# Nanobody replacements against NusB

The target is the transcription antitermination protein NusB from Piscirickettsiaceae.

Target sequence: MNLSDFKPGEGTEVPEEEKSVSVRTQTRRVALQALYQWQVNHSETVDIIKQFSEEGRLVDTDVALFQEIVNEVANHAADLDELYAPFLDRAVARIDPVEKNIMRMGVFELQNKLEIPYRVVINESVELAKRFGAEDSHKYINGILDKAAEGLRSLEKTQTD

Starting nanobody: EVQLVESGGGLVQPGGSLRLSCAASDYTFSLATLGWYRQAPGKGREFVAAITSFGRTYYADSVKGRFTISRDNSKNTVYLQMNSLRAEDTAVYYCAASSVRAGGDPYWGQGTQVTVSS

Backbone model:
């Protein structure tokens, strides 16, 4: 059932809580915003993290995870770009910063958060793209990360079968 | 192209220690997740430990606190320090590396025997 099936005004609309998100999903959303700011403003991650904390933007997030994502992705951006770049149809430099940082976050988690199922990583990355990315970018990102996961999580395949 | 060669297995008494090494032949080693698996006679291959490219470590519950995985990218080598060994640790130990290529299967070493026997 989708949201378009809900009758207007019926049940005193509690529409938003069906959109409630896990702490990890909210953490990823805020981390993407921080990484976008880092990339386009050339700011230091320590300053961005402090700003987001002071602005109250880390409420309802896993702060340790937020800091890890922002710092590790920013500090290893070029290495992370190497993990998805082979599957692109264009040069990394031609990818918009939003989609670029979504893919960086995705391959970071695929490579380094083995406790998270790879399909969860991909689905959360697609949701980031739907929320923040260009029209249809989520399909592109889904395809890229699905290919990256085949290799990065190849050892999981021997465990799950 | 990628070859993984394990060494350091052997016969050891319960409570003893061994250090396994696995050398890799390819530069992609630094980007790969590396792991140790083991297979006892008549059983399936089971996970022992993994280390990611950024150094995060993961252990099977049965080896936590006794085994330590580490990597040295300058030597293209992953290690498994095994302490407080028990009879149930007897197995062939395999080094493994994730593929960073689409459709890639993981890479496996040939295995090294570890026997814990009094």
């Amino acid at each position: 059932m989708n949201l378009s099936d809900f009758k207007p005004g019926e049940g005193t609309e509690v529409p938003e809580e069906e959109k409630s998100v896990s702490v990890r999903t909210q953490t990823r959303r805020v981390a993407l915003q921080a990484l976008y700011q880092w990339q386009v403003n050339h700011s230091e991650t320590v300053d961005i993290i402090k700003q987001f904390s002071e602005e109250g933007r880390l409420v309802d997030t896993d702060v340790a995870l937020f800091q890890e994502i922002v710092n590790e992705v920013a500090n290893h951006a070029a290495d992370l770009d190497e993990l998805y770049a082979p599957f692109l149809d264009r040069a990394v430099a031609r990818i918009d910063p939003v989609e670029k940082n979504i893919m960086r976050m995705g391959v970071f988690e695929l490579q380094n958060k083995l406790e998270i199922p790879y399909r969860v990583v991909i689905n959360e990355s697609v949701e980031l793209a739907k929320r923040f990315g260009a029209e249809d970018s989520h399909k592109y990102i889904n395809g890229i990360l699905d290919k990256a996961a085949e290799g990065l999580r190849s050892l999981e395949k021997t465990q799950t079968d | 192209e990628v070859q993984l060669v394990e060494s350091g297995g052997g016969l050891v008494q319960p409570g003893g220690s061994l250090r396994l090494s696995c050398a890799a032949s390819d530069y992609t080693f630094s980007l790969a997740t590396l792991g140790w698996y083991r297979q006892a006679p008549g059983k399936g291959r089971e996970f022992v430990a993994a280390i990611t490219s950024f150094g995060r470590t993961y252990y099977a519950d049965s080896v936590k606190g006794r085994f330590t995985i580490s990597r040295d990218n300058s030597k293209n080598t992953v290690y498994l320090q095994m302490n407080s060994l028990r009879a149930e640790d007897t197995a062939v130990y395999y080094c493994a590396a994730s593929s960073v290529r689409a459709g890639g299967d993981p890479y496996w070493g040939q295995g090294t025997q570890v026997t814990v026997s009094s």

All structures and effects on binding described here are computed predictions, not measurements.

## Trial 1: A102R

A102, in the binder's CDR3, rests against target F87. Replacing it with arginine is predicted to be tolerated, with essentially no change in binding, and the starting design remains the current lead. R102 only grazes F87, which suggests that the alanine's contact contributes little.

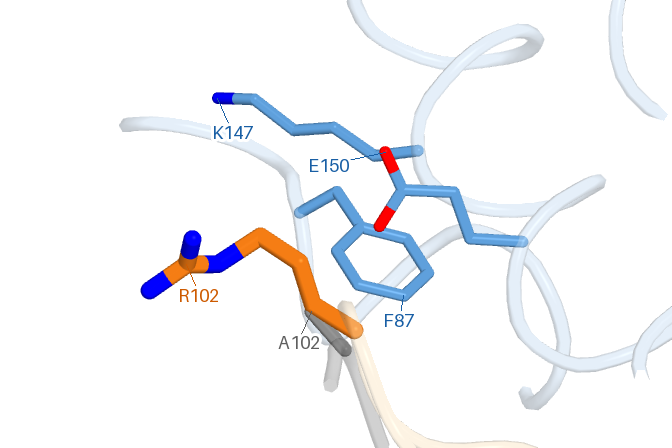
A102R near target F87, K147 and E150, with the old side chain gray, the new one orange and target residues blue. Only one of the repeated predictions is pictured each time, with dashes for its possible hydrogen bonds; some don't hold up in repeat predictions, and the text doesn't count them.

## Trial 2: S53T+F54W

In CDR2, S53 hydrogen bonds to target Q111. F54 lies against target E72, H76, F108 and N112, and its backbone bonds to N112. With threonine and tryptophan here, predicted affinity falls sharply.

The complex cannot be modelled reliably, so the new contacts are unknown. Both replacements add bulk and may crowd the surface around target Q111 and N112, but neither can be blamed individually.

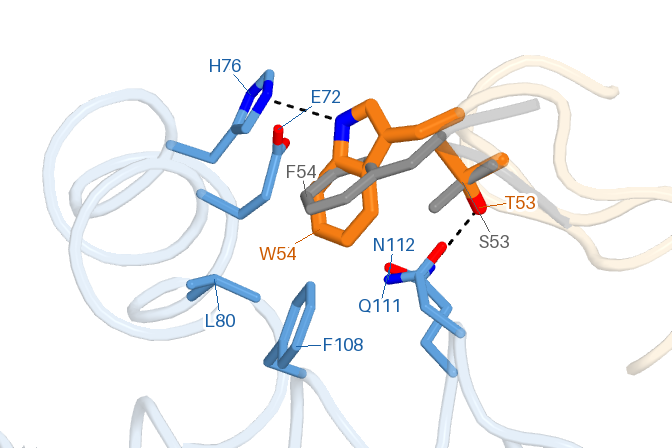
S53T+F54W beside target E72, H76, F108, Q111 and N112.

## Trial 3: Y58M

Y58 in CDR2 covers target L114 and E115, and hydrogen bonds to E115 and the backbone of N112 and L114. Methionine is predicted to weaken binding greatly, and no dependable binding geometry emerges. A flexible thioether has neither the flat ring nor the hydroxyl, so it probably cannot reproduce tyrosine's combination of packing and polar bonds.

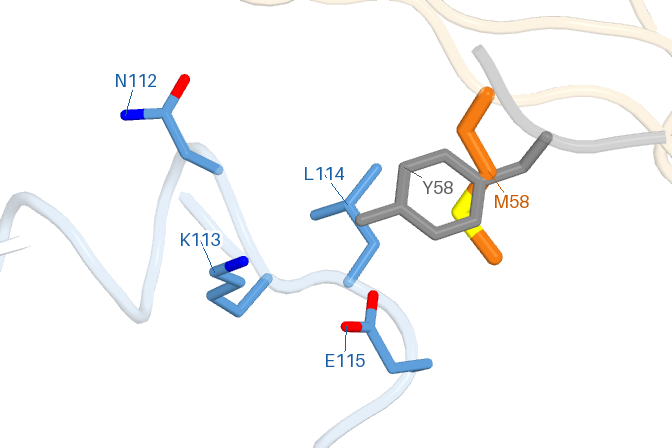
Y58M at the target loop spanning N112 to E115.

## Trial 4: P106H

Histidine replaces the CDR3 proline that sits against target S154 and L155. Predicted binding is much weaker, and the binder's placement becomes uncertain. Proline restricts the backbone and offers a compact nonpolar surface, so the larger, more polar histidine may loosen the loop or fit poorly against this target helix.

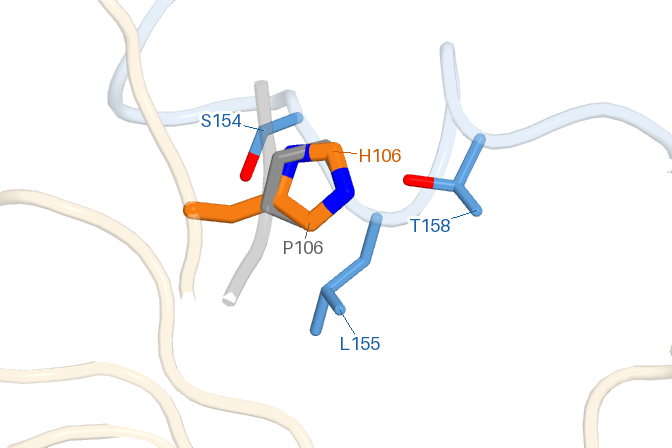
P106H next to target S154, L155 and T158.

## Trial 5: Y58M+A97F

Methionine again replaces Y58, which bonds to target N112, L114 and E115. Phenylalanine replaces A97, a CDR3 residue that scarcely reaches target L155. The pair is predicted to be highly damaging.

There is no trustworthy model of the new contacts. Since Y58M alone also causes a large predicted loss, this trial shows only that A97F does not rescue it.

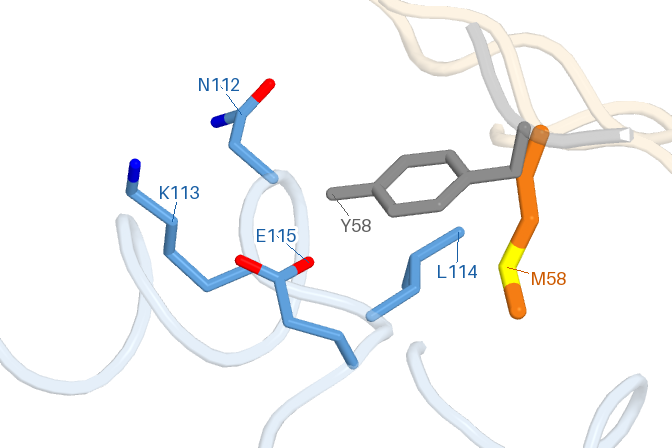
The Y58M replacement with target N112, K113, L114 and E115.

## Trial 6: F54W+Y58L

Two CDR2 aromatics change together: F54, which contacts target E72, H76, F108 and N112, and Y58, which holds the target loop from N112 to E115. Predicted affinity drops steeply, with no reliable arrangement of the two proteins. Leucine cannot make tyrosine's side-chain hydrogen bonds, and tryptophan may be too large for its site. Either could account for the loss.

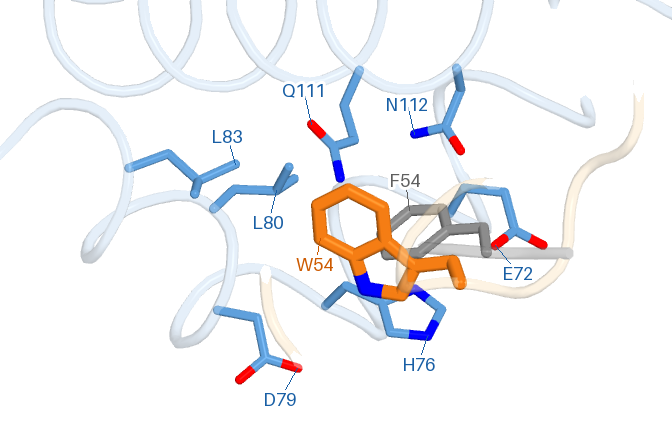
F54W among target E72, H76, D79, L80 and N112.

## Trial 7: Y58W

Tryptophan keeps an aromatic ring where Y58 packs against target L114 and E115 and bonds to the loop backbone. This replacement is predicted to weaken binding severely, leaving the new contacts undefined. Aromatic character is apparently insufficient, and the site probably depends on tyrosine's size and the position of its hydroxyl. The starting design is still the current lead.

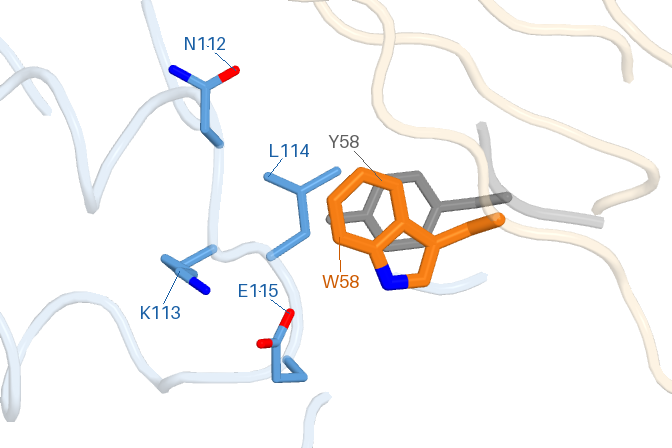
Y58W alongside target N112, K113, L114 and E115.

## Trial 8: S99T+A102S

In CDR3, the backbone of S99 hydrogen bonds to target G151, L152 and S154, while A102 touches target F87. Threonine and serine at these positions are predicted to strengthen binding, and this design becomes the current lead.

Both new residues make only faint contact. However, binder S98 gains hydrogen bonds to the backbone of target G151 and L152, and framework Y37 now meets target L155. The benefit may come from CDR3 settling differently, though the two replacements' roles cannot be separated.

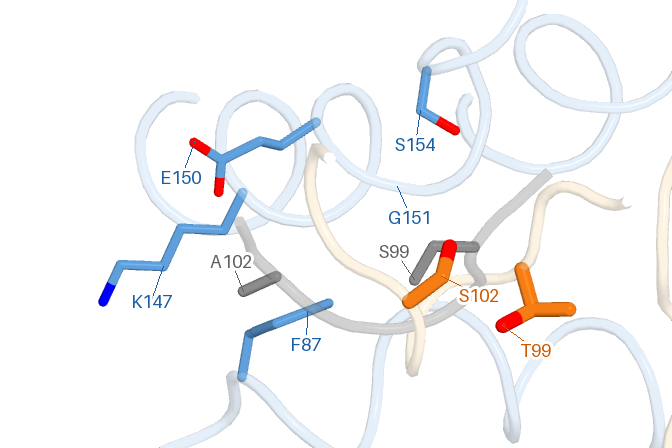
S99T+A102S near target F87, E150, G151 and S154.

## Trial 9: S98A+S102R

Binder S98 hydrogen bonds to target G151, L152 and S154 and lies against L155, while binder S102 just brushes G151 and S154. With alanine and arginine in their places, predicted affinity rises, and both are carried forward.

A98 keeps the L155 contact without the hydrogen bonds, and R102 has no stable partner on the target. Burying a hydroxyl costs its interactions with water, so a methyl group may suit the neighborhood of a leucine better. The contacts alone do not explain the gain.

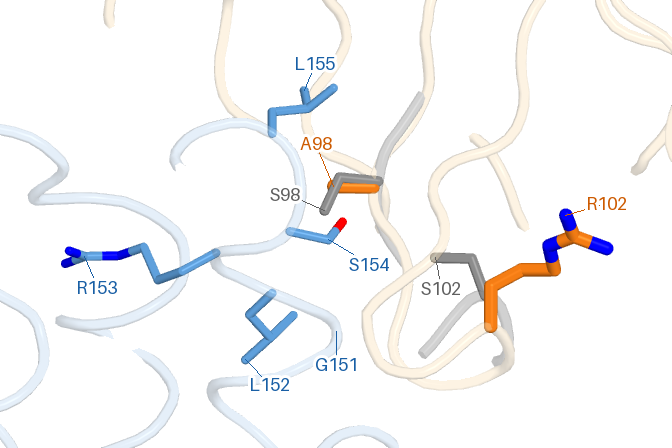
S98A+S102R by target G151, L152, S154 and L155.

## Trial 10: S53A

In the current lead, S53 of CDR2 hydrogen bonds to target Q111 and N112. Removing its hydroxyl is predicted to be advantageous, and S53A is kept.

A53 nestles against Q111 and bonds to N112 through its backbone, while binder G103 loses a backbone bond to target G151. The likely reading is that close packing by a small side chain is worth more here than the serine's polar contacts.

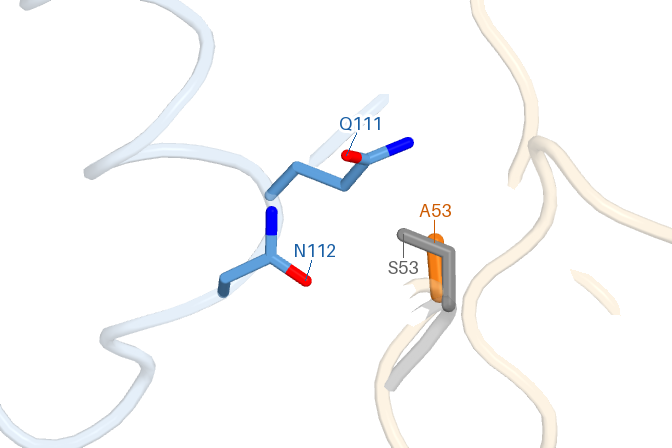
S53A facing target Q111 and N112.

## Trial 11: T99L+V100F

Two CDR3 residues grow larger: T99, which hardly contacts target G151 and L152, and V100, which occupies a hydrophobic patch of target L83, F87 and L152. Predicted binding is far weaker than for the current lead.

L99 remains peripheral, and F100 exchanges F87 for the charged target E82. Binder L31 loses contact with E82, and binder A96 and W108 lose target L155. The phenyl ring may be too big for the patch and displace its neighbors, although T99L could contribute.

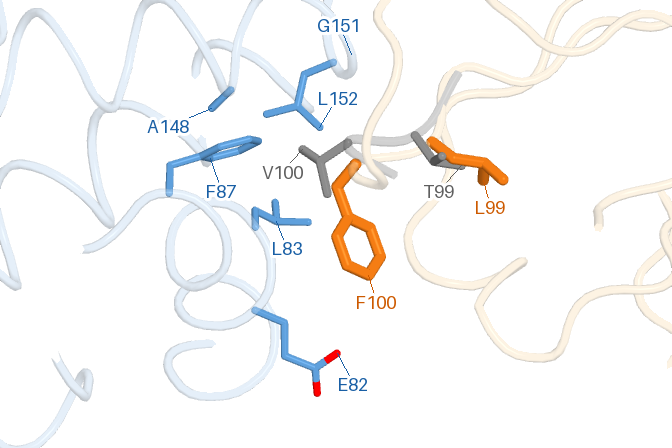
T99L+V100F with target E82, L83, F87, G151 and L152.

## Trial 12: V100I+P106S

Isoleucine adds a carbon to V100, which sits on target L83, F87 and L152. Serine replaces P106, which meets target S154 and L155. Together they are predicted to weaken binding greatly.

I100 retains the valine's partners and adds target A148, whereas S106 keeps only L155. Loss of proline's rigidity is a plausible cause, consistent with P106H, but an effect of the isoleucine cannot be excluded.

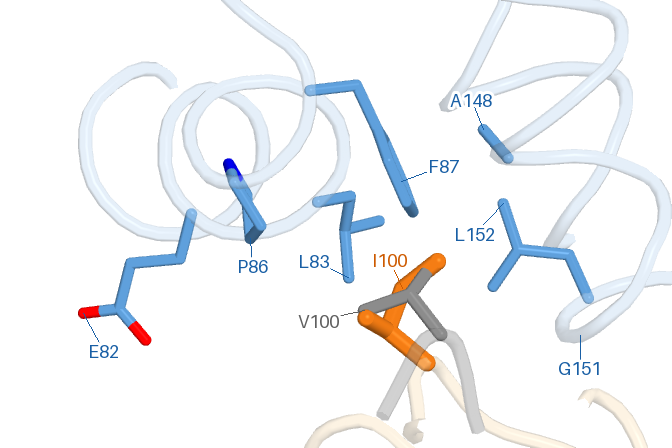
V100I against target L83, F87, A148 and L152.

## Trial 13: F54S+G104M

F54 spans target E72, H76, L80, F108 and N112 in the current lead, and G104 in CDR3 skims target E150, G151 and S154. Predicted affinity falls with serine and methionine at these positions.

S54 hydrogen bonds to N112 but gives up the ring's other partners, and M104 leans on E150. Binder T99 gains contacts with G151 and S154, while V100 loses target F87, and A96 and W108 lose target L155. The new interactions probably fail to repay the lost hydrophobic packing.

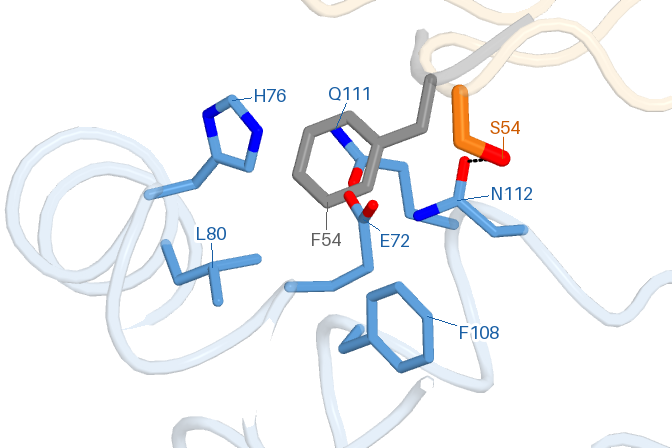
F54S amid target E72, H76, L80, F108 and N112.

## Trial 14: A98S+G103P

A98, which touches target L155, returns to serine. Proline replaces G103, which lies at the edge of target E150, G151 and S154. The combination is predicted to be very damaging.

S98 bonds to G151 and S154 but leaves L155. P103 contacts E150, and binder G104 gains a backbone bond to it. The extra hydrogen bonds may be outweighed by lost nonpolar contact, or by strain where proline replaces a flexible glycine.

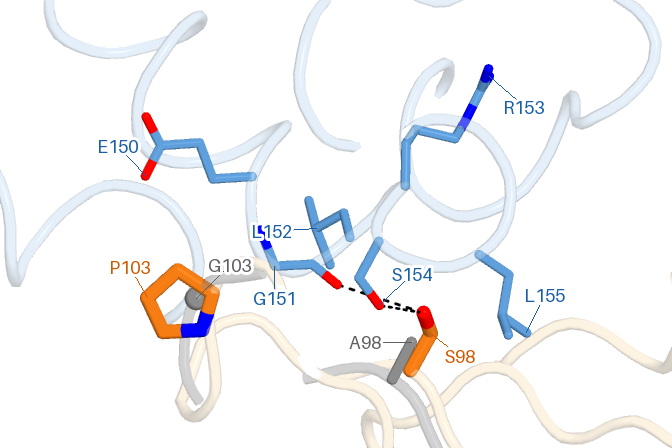
A98S+G103P along target E150, G151, S154 and L155.

## Trial 15: F54A+Y58H

Alanine removes the F54 ring from target E72, H76, L80, F108 and N112. Histidine replaces Y58, the hydrogen-bonding partner of target N112, L114 and E115. Predicted affinity falls a long way.

A54 retains only N112, and H58 touches L114 without any of tyrosine's hydrogen bonds. Binder L31, A96 and W108 also lose contacts, though G103 regains its bond to target G151. Shrinking both CDR2 side chains probably loosens the wider interface.

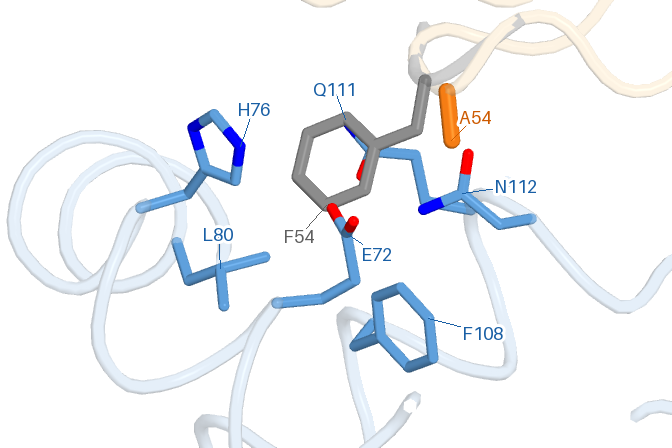
F54A opposite target E72, H76, L80, F108 and N112.

## Trial 16: T33V+F54L

T33 in CDR1 hydrogen bonds to the backbone of target Q111, and F54 fills the site around target H76 and F108. With valine and leucine, predicted binding is stronger, making this design the current lead.

V33, similar in shape to threonine but nonpolar, packs against target Q111 and L114. L54 preserves all of phenylalanine's contacts except L80, including the backbone bond to N112, so an aromatic ring appears unnecessary. Better nonpolar fit at either position could explain the gain.

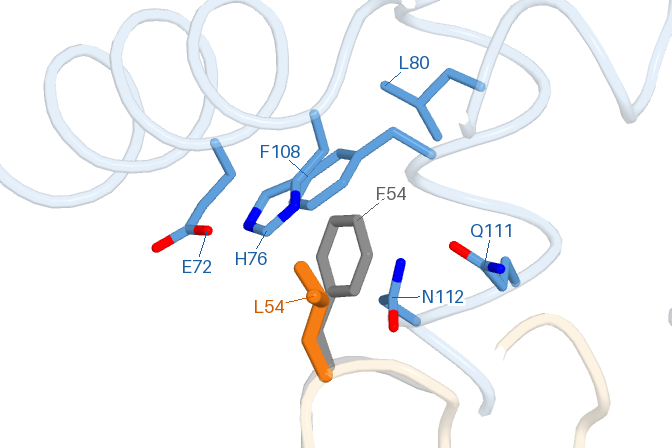
F54L with target E72, H76, L80, F108 and N112.

## Trial 17: V33T+A98S

Hydroxyls return at V33, which contacts target Q111 and L114, and at A98, which now contacts target L152 and L155. The pair is predicted to weaken binding, and the current lead stands.

T33 recovers its bond to Q111 and touches L155 but loses L114, while S98 loses L152. Binder T99 gains a backbone bond to target S154, but L31, Y37 and A96 lose packing contacts. This suggests a preference for nonpolar side chains, although neither position is tested alone.

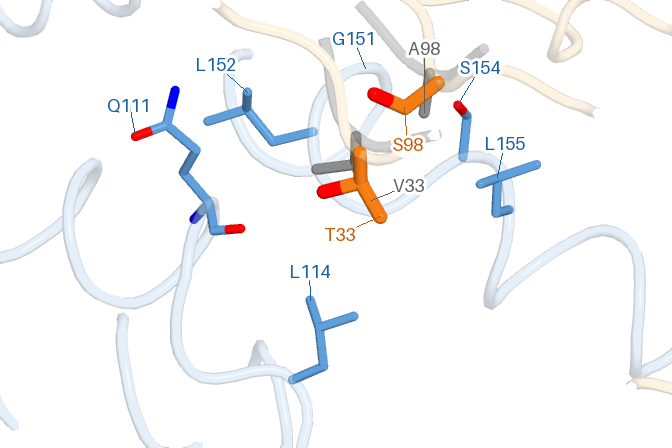
V33T+A98S near target Q111, L114, L152 and L155.

## The final design and what the predictions favor

The best design comes from trial 16 and carries T33V+S53A+F54L+S98A+S99T+A102R. Its predicted binding is far stronger than that of the starting nanobody, and its interface is modelled with confidence.

Final sequence: EVQLVESGGGLVQPGGSLRLSCAASDYTFSLAVLGWYRQAPGKGREFVAAITALGRTYYADSVKGRFTISRDNSKNTVYLQMNSLRAEDTAVYYCAAATVRRGGDPYWGQGTQVTVSS

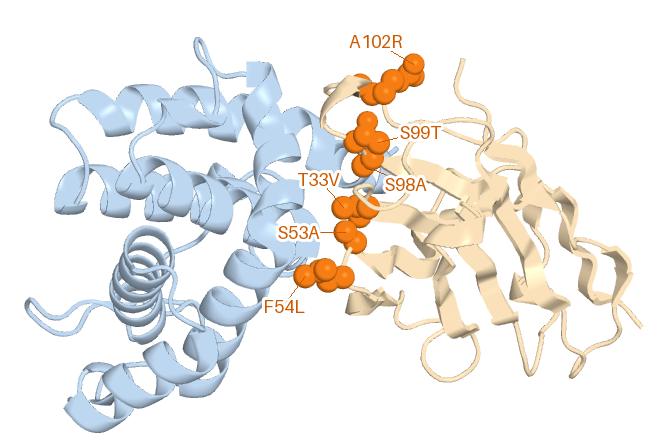
The final complex, with the target pale blue, the binder pale orange and side chains that differ from the start as orange spheres.

Around target Q111 to E115, the predictions favor tyrosine at binder position 58, where it combines packing with hydrogen bonds, and compact nonpolar residues at 53 and probably 33. Position 54 appears to need a sizeable hydrophobic side chain, leucine or phenylalanine, against target H76 and F108. Three binder residues that are never varied add support: L31 covers target D79, E82 and L83, T52 bonds to N112, and R56 forms salt bridges with E68 and E115.

The CDR3 side is largely hydrophobic. Binder V100 fits target L83, F87, A148 and L152, while binder Y37, A96, A98, P106 and W108 surround target L155. The predictions favor keeping valine at 100, proline at 106 and probably alanine at 98, whereas position 102 is permissive.

They argue most directly against replacing Y58 or P106. Paired replacements also caution against tryptophan or very small residues at 54, extra bulk at 100, proline at 103, and trading nonpolar packing for additional hydrogen bonds.